# Questions for a Nanobody on Ribosomal Protein L21

## The starting design and how it sits

The target is the 50S ribosomal protein L21 from Thermodesulfobium, a protein of the large ribosomal subunit. The binder is a nanobody, a single antibody domain that reaches its target mainly through three loops, CDR1 to CDR3. Every structure and every outcome below is computed; nothing here has been measured in a laboratory.

Target sequence: MVYVLKIRGKEFLAAPGDKIKVPFIEGLSVGEKFVVENALVFDEEPEIRTSNVETLVEGSGKERTVIAFKYRPKKGYRNKKGNRQKFTLLRVSKI

Starting nanobody: QVQLQESGGGLVQAGGSLRLSCAASGNISDTDSMGWYRQAPGKEREFVAAIVLEDFLYYADSVKGRFTISRDNAKNTVYLQMNSLKPEDTAVYYCASLFTGYWGQGTQVTVSS

Modelled complex:
């Protein structure tokens, strides 16, 4: 069984029990339930179904985006501080 | 709104092949999860194949090994390659945006024995 979750306009492939990193969702606390509506369900059944899928908020944070430097010698290479993207960690509930 | 147009249907002998196309226009952000369905006369519409994101493919058992779904994101087009066609594959084939429920107008596939 695999879900396709649409969260903040992006799609995520996840099985029950998986943890996914999604664009930050304001107003959620760790331990809170977050329900993803109209998720696509791909299982052994011959038809694609939709279902609401419960997730558990496990955290949030920020990531540093690495900017690639084209045509730079390795000795001259420098990391640039990229755009910091906030994320929310969701655990997809088991059946 | 996303707009979907199927093409490539026609008459083919059993054992033959056809390739269907589904061109998307309008709000193409709604085309990340696409599928093909079909409806034979007097029957309910049934699922055929789905493509999700880049590489998740899902097929109805009746078409596994014979049909291949694919996409060309540069052309905003989804394809259904149909090989080893059988008379029971005769139907109107529809492409759909799975999250929005929008369907194309359909393309007729007729497989003669």
């Amino acid at each position: 069984m695999v879900y396709v979750l649409k969260i903040r306009g992006k799609e995520f492939l996840a099985a029950p029990g998986d943890k996914i990193k999604v664009p930050f969702i304001e107003g959620l606390s760790v331990g809170e339930k977050f329900v993803v509506e109209n998720a696509l369900v791909f299982d052994e059944e011959p038809e694609i179904r939709t279902s609401n899928v419960e997730t558990l908020v496990e955290g949030s944070g920020k990531e540093r985006t690495v900017i690639a430097f084209k045509y730079r010698p390795k000795k001259g290479y420098r990391n640039k501080k990229g755009n910091r993207q906030k994320f929310t960690l969701l655990r997809v509930s088991k059946i | 709104q996303v707009q979907l147009q199927e093409s490539g249907g026609g008459l083919v002998q059993a054992g033959g092949s056809l390739r269907l196309s589904c061109a998307a226009s309008g709000n193409i952000s709604d085309t990340d999860s696409m599928g093909w369905y079909r409806q034979a006369p007097g029957k309910e519409r049934e699922f055929v194949a789905a493509i999700v994101l880049e590489d998740f493919l899902y097929y109805a058992d009746s078409v596994k090994g014979r049909f291949t779904i694919s996409r060309d994101n540069a052309k905003n087009t989804v394809y259904l390659q149909m090989n080893s066609l059988k008379p029971e594959d005769t139907a109107v084939y529809y492409c759909a945006s799975l999250f929005t429920g929008y369907w194309g107008q359909g393309t007729q596939v007729t497989v003669s024995s």

How does this nanobody sit in the model? Its loops cover a strand surface of the target that is greasy in the middle (V4, L13, L40, F42) and charged at one side (K6, E11). In CDR1, D30 forms a salt bridge with K6, S33 hydrogen-bonds to E11, and D32 lies against E11 despite sharing its negative charge. In CDR2, A50, V52, F56 and Y58 gather around F42, while L53 touches E11. In CDR3, L98 rests on L40, and F99 spans V4, K6, E11 and L40. Framework residue F47 meets I48.

This is the first parent sequence. Each step asks what happens when some of its residues change.

## S33T + F99P

What if S33 in CDR1 becomes threonine, while F99 in CDR3 becomes proline?

Prediction: the pair is far less likely to bind, by the model, so the parent sequence stays. S33 had a hydrogen bond to the target's E11, and F99 covered V4, K6, E11 and L40. The variant has no reliable modelled pose, so its new contacts can't be read. A likely reason is that proline, small and non-aromatic, cannot cover what phenylalanine covered.

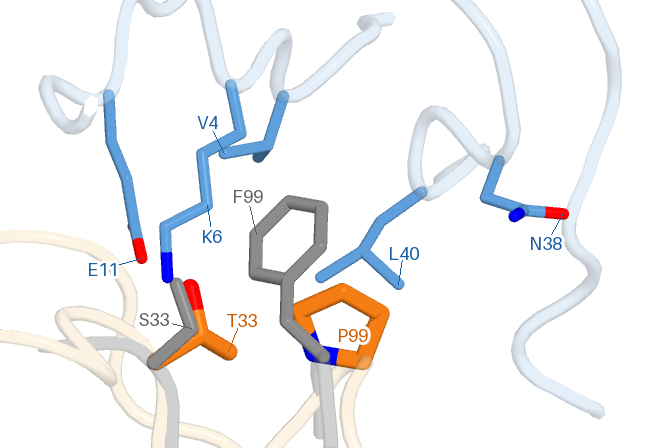
S33T and F99P, laid onto the earlier design's pose near target residues V4, K6, E11, N38 and L40; old side chains are gray, new ones orange and target residues blue. The close-ups each come from a single predicted structure, whose polar contacts are dashed; some don't hold up in repeat predictions, and the text doesn't count them.

## D32Y + L53N + F56I

Now CDR1 and CDR2 change together: D32 to tyrosine, L53 to asparagine, F56 to isoleucine. Does the surface accept them?

Prediction: this trio is disfavored by the calculation, and the parent sequence is kept. D32Y removes a negative charge beside E11, which might have helped. But L53 also touched E11, and F56 lay on L13 and F42. Polar asparagine and a smaller, non-aromatic isoleucine probably suit those places less well, though no dependable pose shows which change matters most.

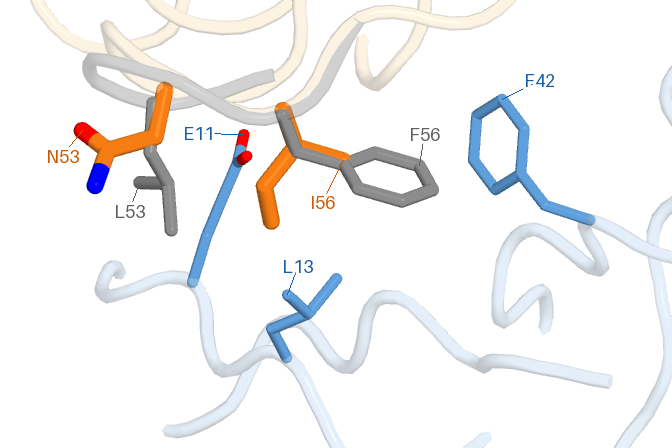
L53N and F56I, laid onto the earlier design's pose beside target residues E11, L13 and F42.

## S33A + Y58N + F99N

What if three contact residues all become smaller: S33 to alanine, Y58 to asparagine, F99 to asparagine?

Prediction: the step is predicted to be strongly deleterious, and none of it is carried forward. S33 gave a hydrogen bond to E11. Y58 packed on F42 and I48, and its side chain hydrogen-bonded to the backbone of D43 and E45. F99 was the broad CDR3 contact. Two aromatic rings disappear at once, a plausible cause, but the variant's pose is too uncertain to divide the blame.

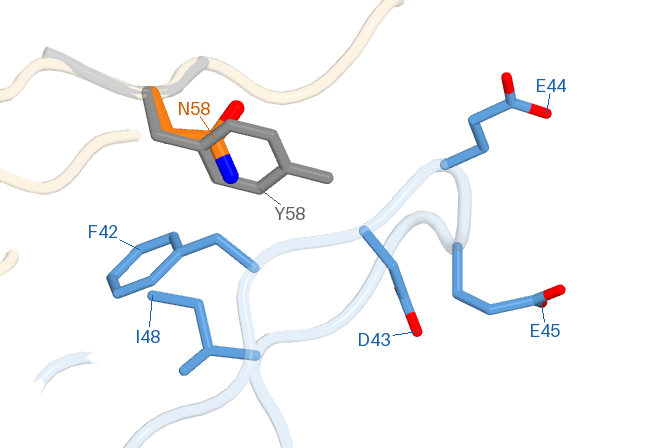
Y58N, laid onto the earlier design's pose near target residues F42, D43, E44, E45 and I48.

## D30S + S33L + L98F

Can CDR1 give up polarity, with D30 becoming serine and S33 becoming leucine, while L98 in CDR3 becomes phenylalanine?

Prediction: predicted affinity decreases sharply, and the parent sequence stands. D30 held K6 through a salt bridge, S33 hydrogen-bonded to E11, and L98 packed on L40. Serine carries no charge and leucine's side chain cannot hydrogen-bond, so both polar links are probably lost. The model offers no trustworthy pose to confirm this, or to judge the larger ring at 98.

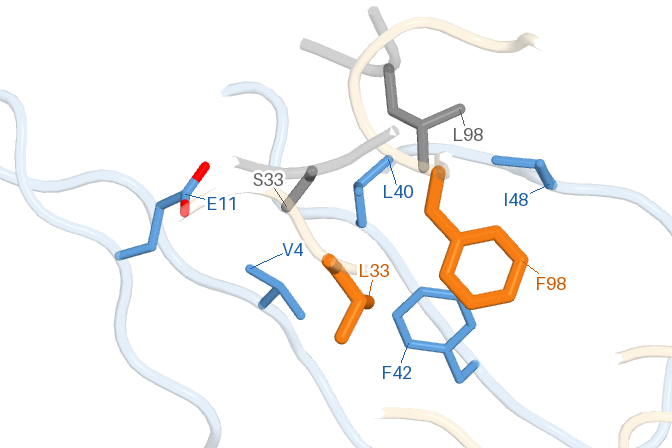
S33L and L98F near target residues V4, E11, L40, F42 and I48.

## S33T + F56W

Threonine returns at position 33, this time with F56 in CDR2 becoming tryptophan. What does the surface make of the pair?

Prediction: the two changes together are predicted to improve binding, and both enter the parent sequence. T33 keeps the hydrogen bond to E11 and adds packing on L40. W56 still covers L13 and F42 and now reaches V2. V52 gains L13, while Y58 loses its hydrogen bond to the backbone of E45. The larger aromatic side chain probably helps by covering more greasy surface, but the step doesn't separate it from threonine.

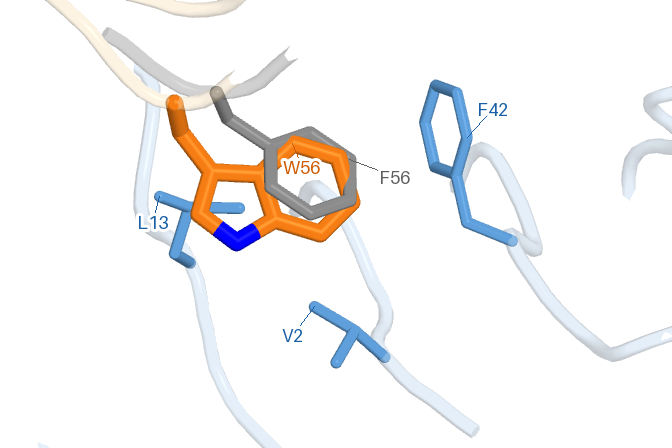
F56W beside target residues V2, L13 and F42.

## D30E + A50R

What if D30 keeps its negative charge but grows into glutamate, while the small A50 in CDR2 becomes arginine?

Prediction: the calculation strongly disfavors this pair, so the parent sequence is unchanged. D30 was paired with K6, and A50 packed on F42. Glutamate could in principle still pair with lysine. Arginine brings bulk and charge to a place where alanine met an aromatic ring, which may be the greater problem. Without a confident pose, that remains a guess.

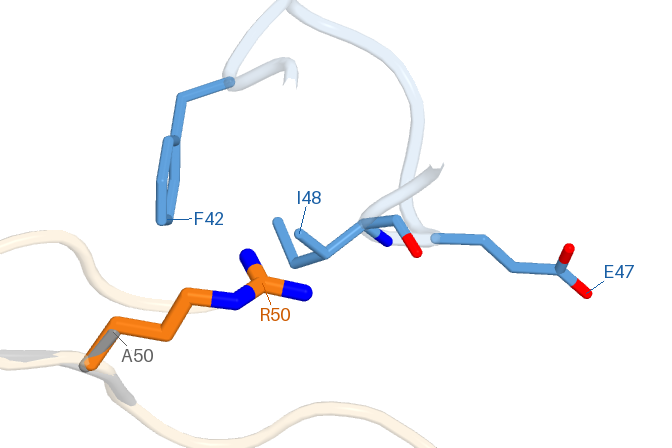
A50R, laid onto the earlier design's pose near target residues F42, E47 and I48.

## L53A + F99L

Can two greasy contacts shrink and stay greasy, with L53 becoming alanine and F99 becoming leucine?

Prediction: this is far less likely to bind, by the model, and the parent sequence remains. L53 packed on L13, whereas A53 makes no steady contact. F99 touched V4, K6, E11 and L40; L99 retains only E11 and L40. Staying hydrophobic seems not to be enough when side chains cover less surface, though the two losses come together.

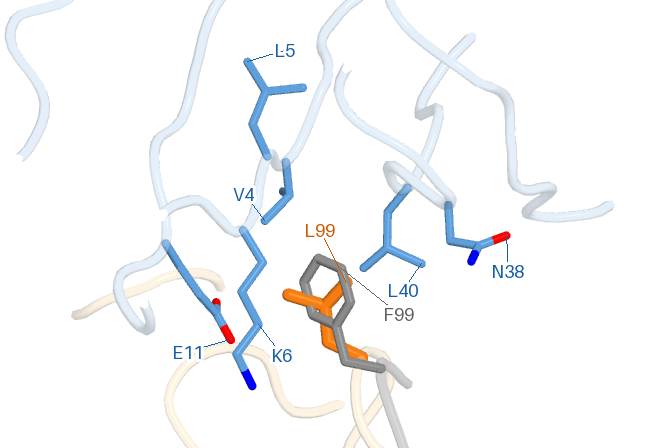
F99L near target residues V4, L5, K6, E11, N38 and L40.

## L53G + W56F

What if L53 loses its side chain altogether as glycine, and W56 goes back to phenylalanine?

Prediction: the pair is predicted to impair binding severely, and neither change is kept. G53 has no steady contact where L53 packed on L13. F56 still lies on L13 and F42 but no longer reaches V2. Both changes reduce hydrophobic cover, a reasonable explanation for the result, but their shares cannot be told apart.

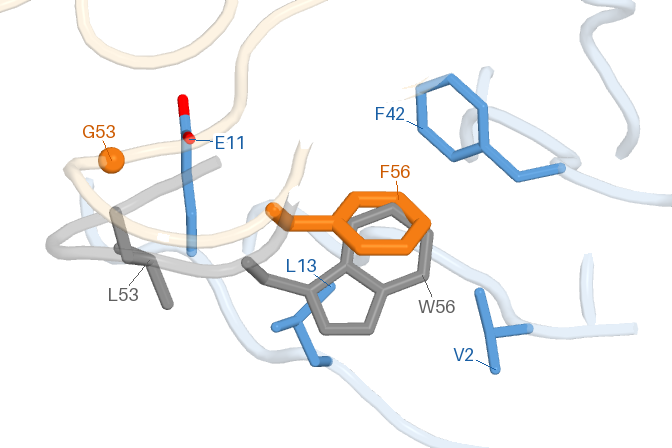
L53G and W56F near target residues V2, E11, L13 and F42.

## D32T + T100D

Suppose a negative charge leaves CDR1 and another appears in CDR3: D32 becomes threonine and T100 becomes aspartate. Is that a fair exchange?

Prediction: the exchange is favored by the calculation, and both changes join the parent sequence. D32 had lain close to the like-charged E11; T32 touches E11 only lightly. T100 had no steady contact, but D100 forms a salt bridge with K6, while D30 loses its own. The likely logic is charge: less repulsion near E11, and attraction kept at K6 from a new position.

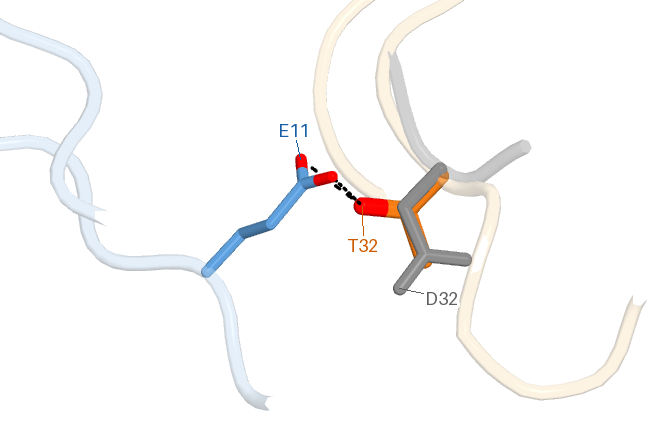
D32T beside target residue E11.

## T31D + L53V

What if T31 in CDR1 becomes aspartate, while L53 in CDR2 becomes the slightly smaller valine?

Prediction: the pair is predicted to be about neutral, so the parent sequence is retained. T31 made no steady contact, and D31 only grazes E11. L53 packed on E11 and L13; V53 keeps both and adds F12. Valine remains hydrophobic, which probably explains why this contact survives. Any small gain or cost from either change is hidden in the pair.

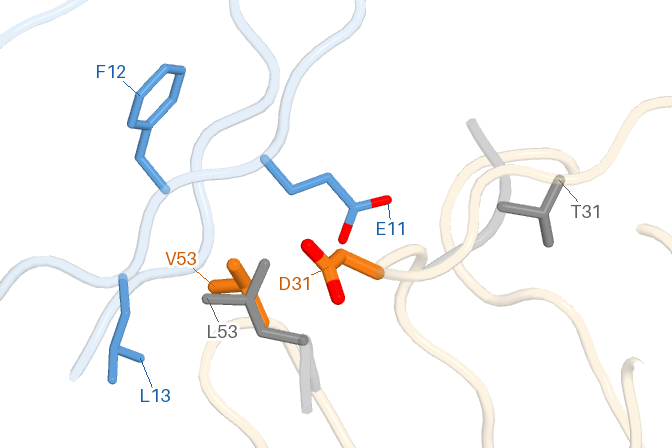
T31D and L53V near target residues E11, F12 and L13.

## W56Y + Y58H

Both aromatic positions of CDR2 now change: W56 becomes tyrosine and Y58 becomes histidine. Is any ring good enough?

Prediction: predicted affinity decreases greatly, and the parent sequence stays. Y56 still packs on V2, L13 and F42, as W56 did. H58 still packs on F42 and I48, but the hydrogen bond from Y58's side chain to the backbone of E44 is gone, and L53 no longer touches E11. The lost polar link may contribute, yet these modest differences hardly account for so large a drop.

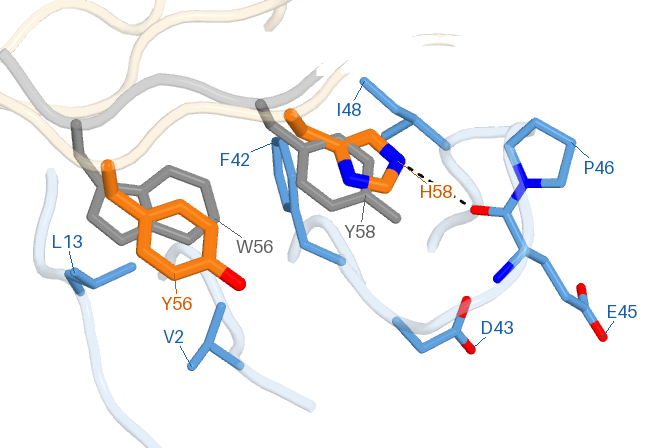
W56Y and Y58H near target residues V2, L13, F42, D43, E45, P46 and I48.

## D30S + V52A + L53V

What if three side chains are trimmed together: D30 to serine, V52 to alanine, and L53 to valine?

Prediction: the trio is more likely to bind, by the model, and all three changes are carried forward. Position 30 has no steady contact before or after. V52 packed on V4, L13 and F42, while A52 just grazes V4. L53 packed on E11 and L13; V53 packs on F12 and L13. The contacts don't explain the gain, since position 52 gives up more than position 53 finds, and no single change can claim it.

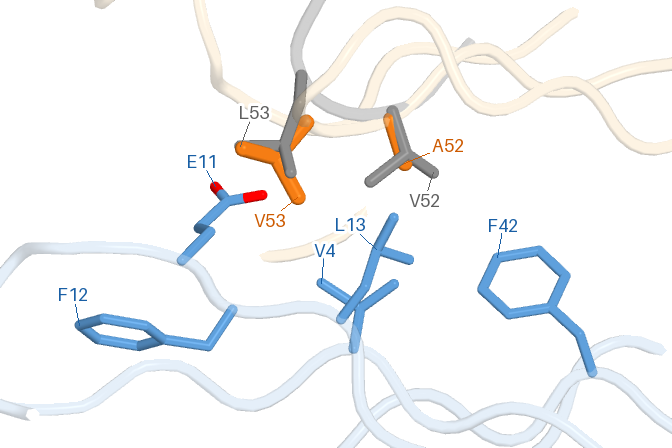
V52A and L53V near target residues V4, E11, F12, L13 and F42.

## A50Y + L98W

If aromatic cover is useful, why not add more? A50 becomes tyrosine and L98 becomes tryptophan.

Prediction: the pair is predicted to be strongly deleterious, and the parent sequence is unchanged. Y50 packs on L40, F42 and I48, where A50 met only F42. W98 adds I48 and T50 to L40, and Y58 gains a hydrogen bond to the backbone of E45. But T32 loses its hydrogen bond to E11, and T33 its packing on L40. The added bulk may disturb the CDR1 contacts.

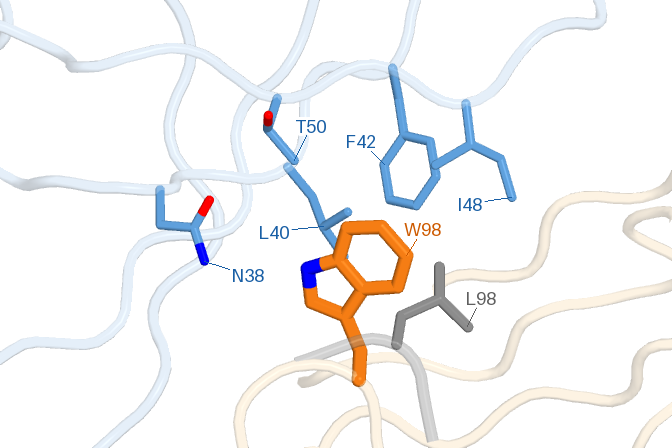
L98W near target residues N38, L40, F42, I48 and T50.

## T32N + V53Y

What if T32 becomes asparagine, another polar residue, while V53 becomes the much larger tyrosine?

Prediction: the calculation disfavors the pair by a wide margin, and neither change is kept. N32 preserves the hydrogen bond to E11. V53 had packed on F12 and L13, but Y53 only brushes L13, and D100 now sits close to the like-charged E11. A large, partly polar side chain probably fits this hydrophobic spot poorly, although N32 cannot be cleared of a share.

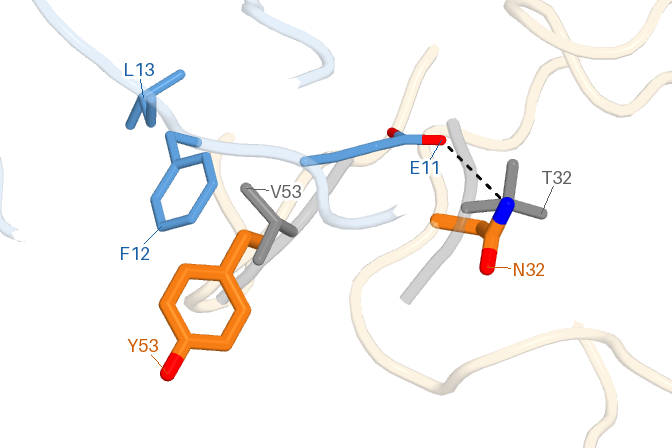
T32N and V53Y near target residues E11, F12 and L13.

## T32A + Y58W

Can the interface spare two hydrogen-bonding side chains, with T32 becoming alanine and Y58 becoming tryptophan?

Prediction: the pair is predicted to be roughly neutral, so the parent sequence stays. A32 barely meets E11, where T32 had a hydrogen bond. W58 packs on F42 and D43, losing I48 and the hydrogen bond to the backbone of D43. In return, F47's backbone hydrogen-bonds to E47, and F99 also packs on L5. These gains may offset the losses.

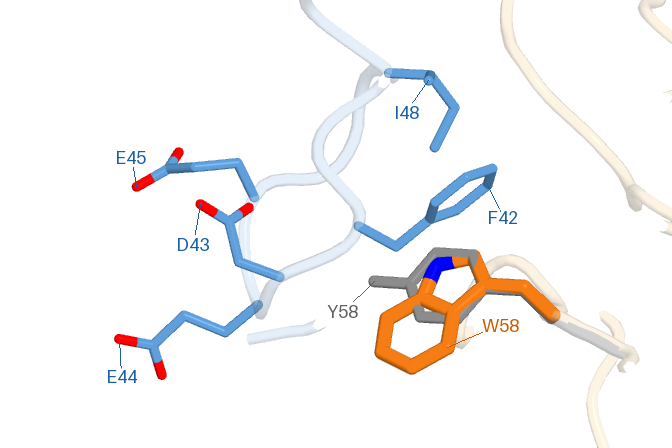
Y58W near target residues F42, D43, E44, E45 and I48.

## Y58N + D100Y

Asparagine returns at position 58, now with D100 becoming tyrosine. Can a hydrogen bond stand in for a charge pair?

Prediction: this pair is less likely to bind, by the model, and the parent sequence remains. N58 still packs on F42 but loses I48 and the hydrogen bond to the backbone of D43. Y100 hydrogen-bonds to K6, where D100 had a salt bridge. V53 gains E11. Losing an aromatic ring and a negative charge beside a lysine plausibly outweighs that gain.

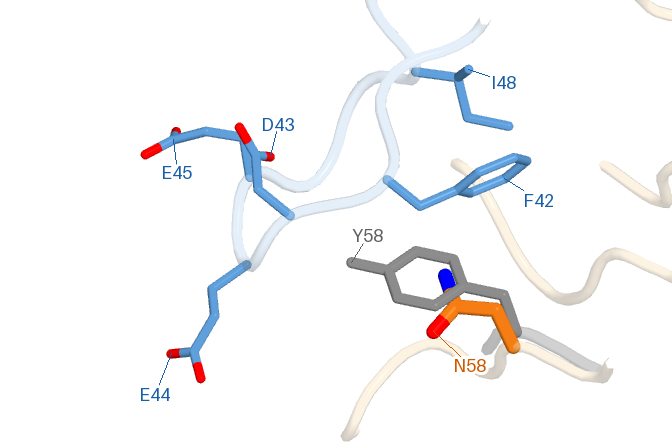
Y58N near target residues F42, D43, E44, E45 and I48.

## The design that remains

The best design overall is the parent sequence formed by D30S + V52A + L53V on top of the earlier accepted changes. It carries D30S, D32T, S33T, V52A, L53V, F56W and T100D, and is predicted to bind far better than the starting design.

Final nanobody: QVQLQESGGGLVQAGGSLRLSCAASGNISSTTTMGWYRQAPGKEREFVAAIAVEDWLYYADSVKGRFTISRDNAKNTVYLQMNSLKPEDTAVYYCASLFDGYWGQGTQVTVSS

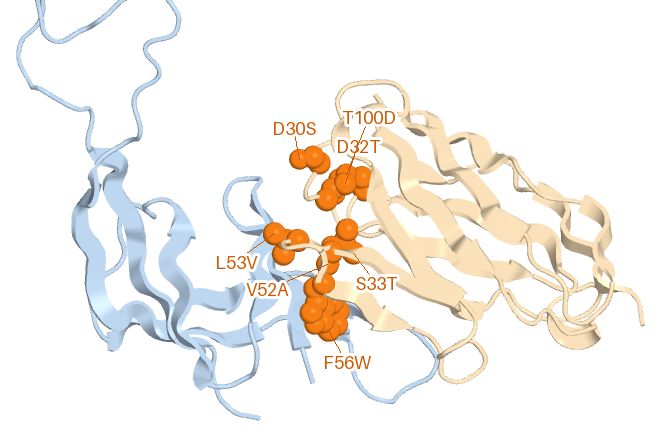
The whole final complex, with the target pale blue, the binder pale orange, and the side chains that differ from the start shown as orange spheres.

## What this target wants from a binder

What do the predictions favor? First, hydrophobic cover over V2, L13 and F42. Tryptophan at binder position 56 serves best so far; isoleucine, phenylalanine and tyrosine there all belong to disfavored steps, each with other changes. Beside it, position 53 suits a medium hydrophobic residue such as valine. Alanine, glycine, asparagine and tyrosine all appear in losing combinations.

Next, keep F99, which spans V4, K6, E11 and L40; proline, asparagine and leucine all accompany large predicted losses. Keep L98 on L40 and the small A50 on F42, since larger replacements at both fare badly in company. Y58 offers packing and a side-chain hydrogen bond to the target's backbone. Asparagine and histidine look poor there, while tryptophan is tolerated in one neutral pair.

Finally, match the charges. An acidic residue at 100 suits K6. Near E11, uncharged threonines at 32 and 33 can hydrogen-bond, though the one at 32 may be dispensable, as the neutral pair with alanine suggests. What to avoid is lost hydrophobic cover, excess bulk at 50 and 98, and negative charge pressed against E11. Because nearly every lesson comes from combined changes, testing them singly would be the best next question.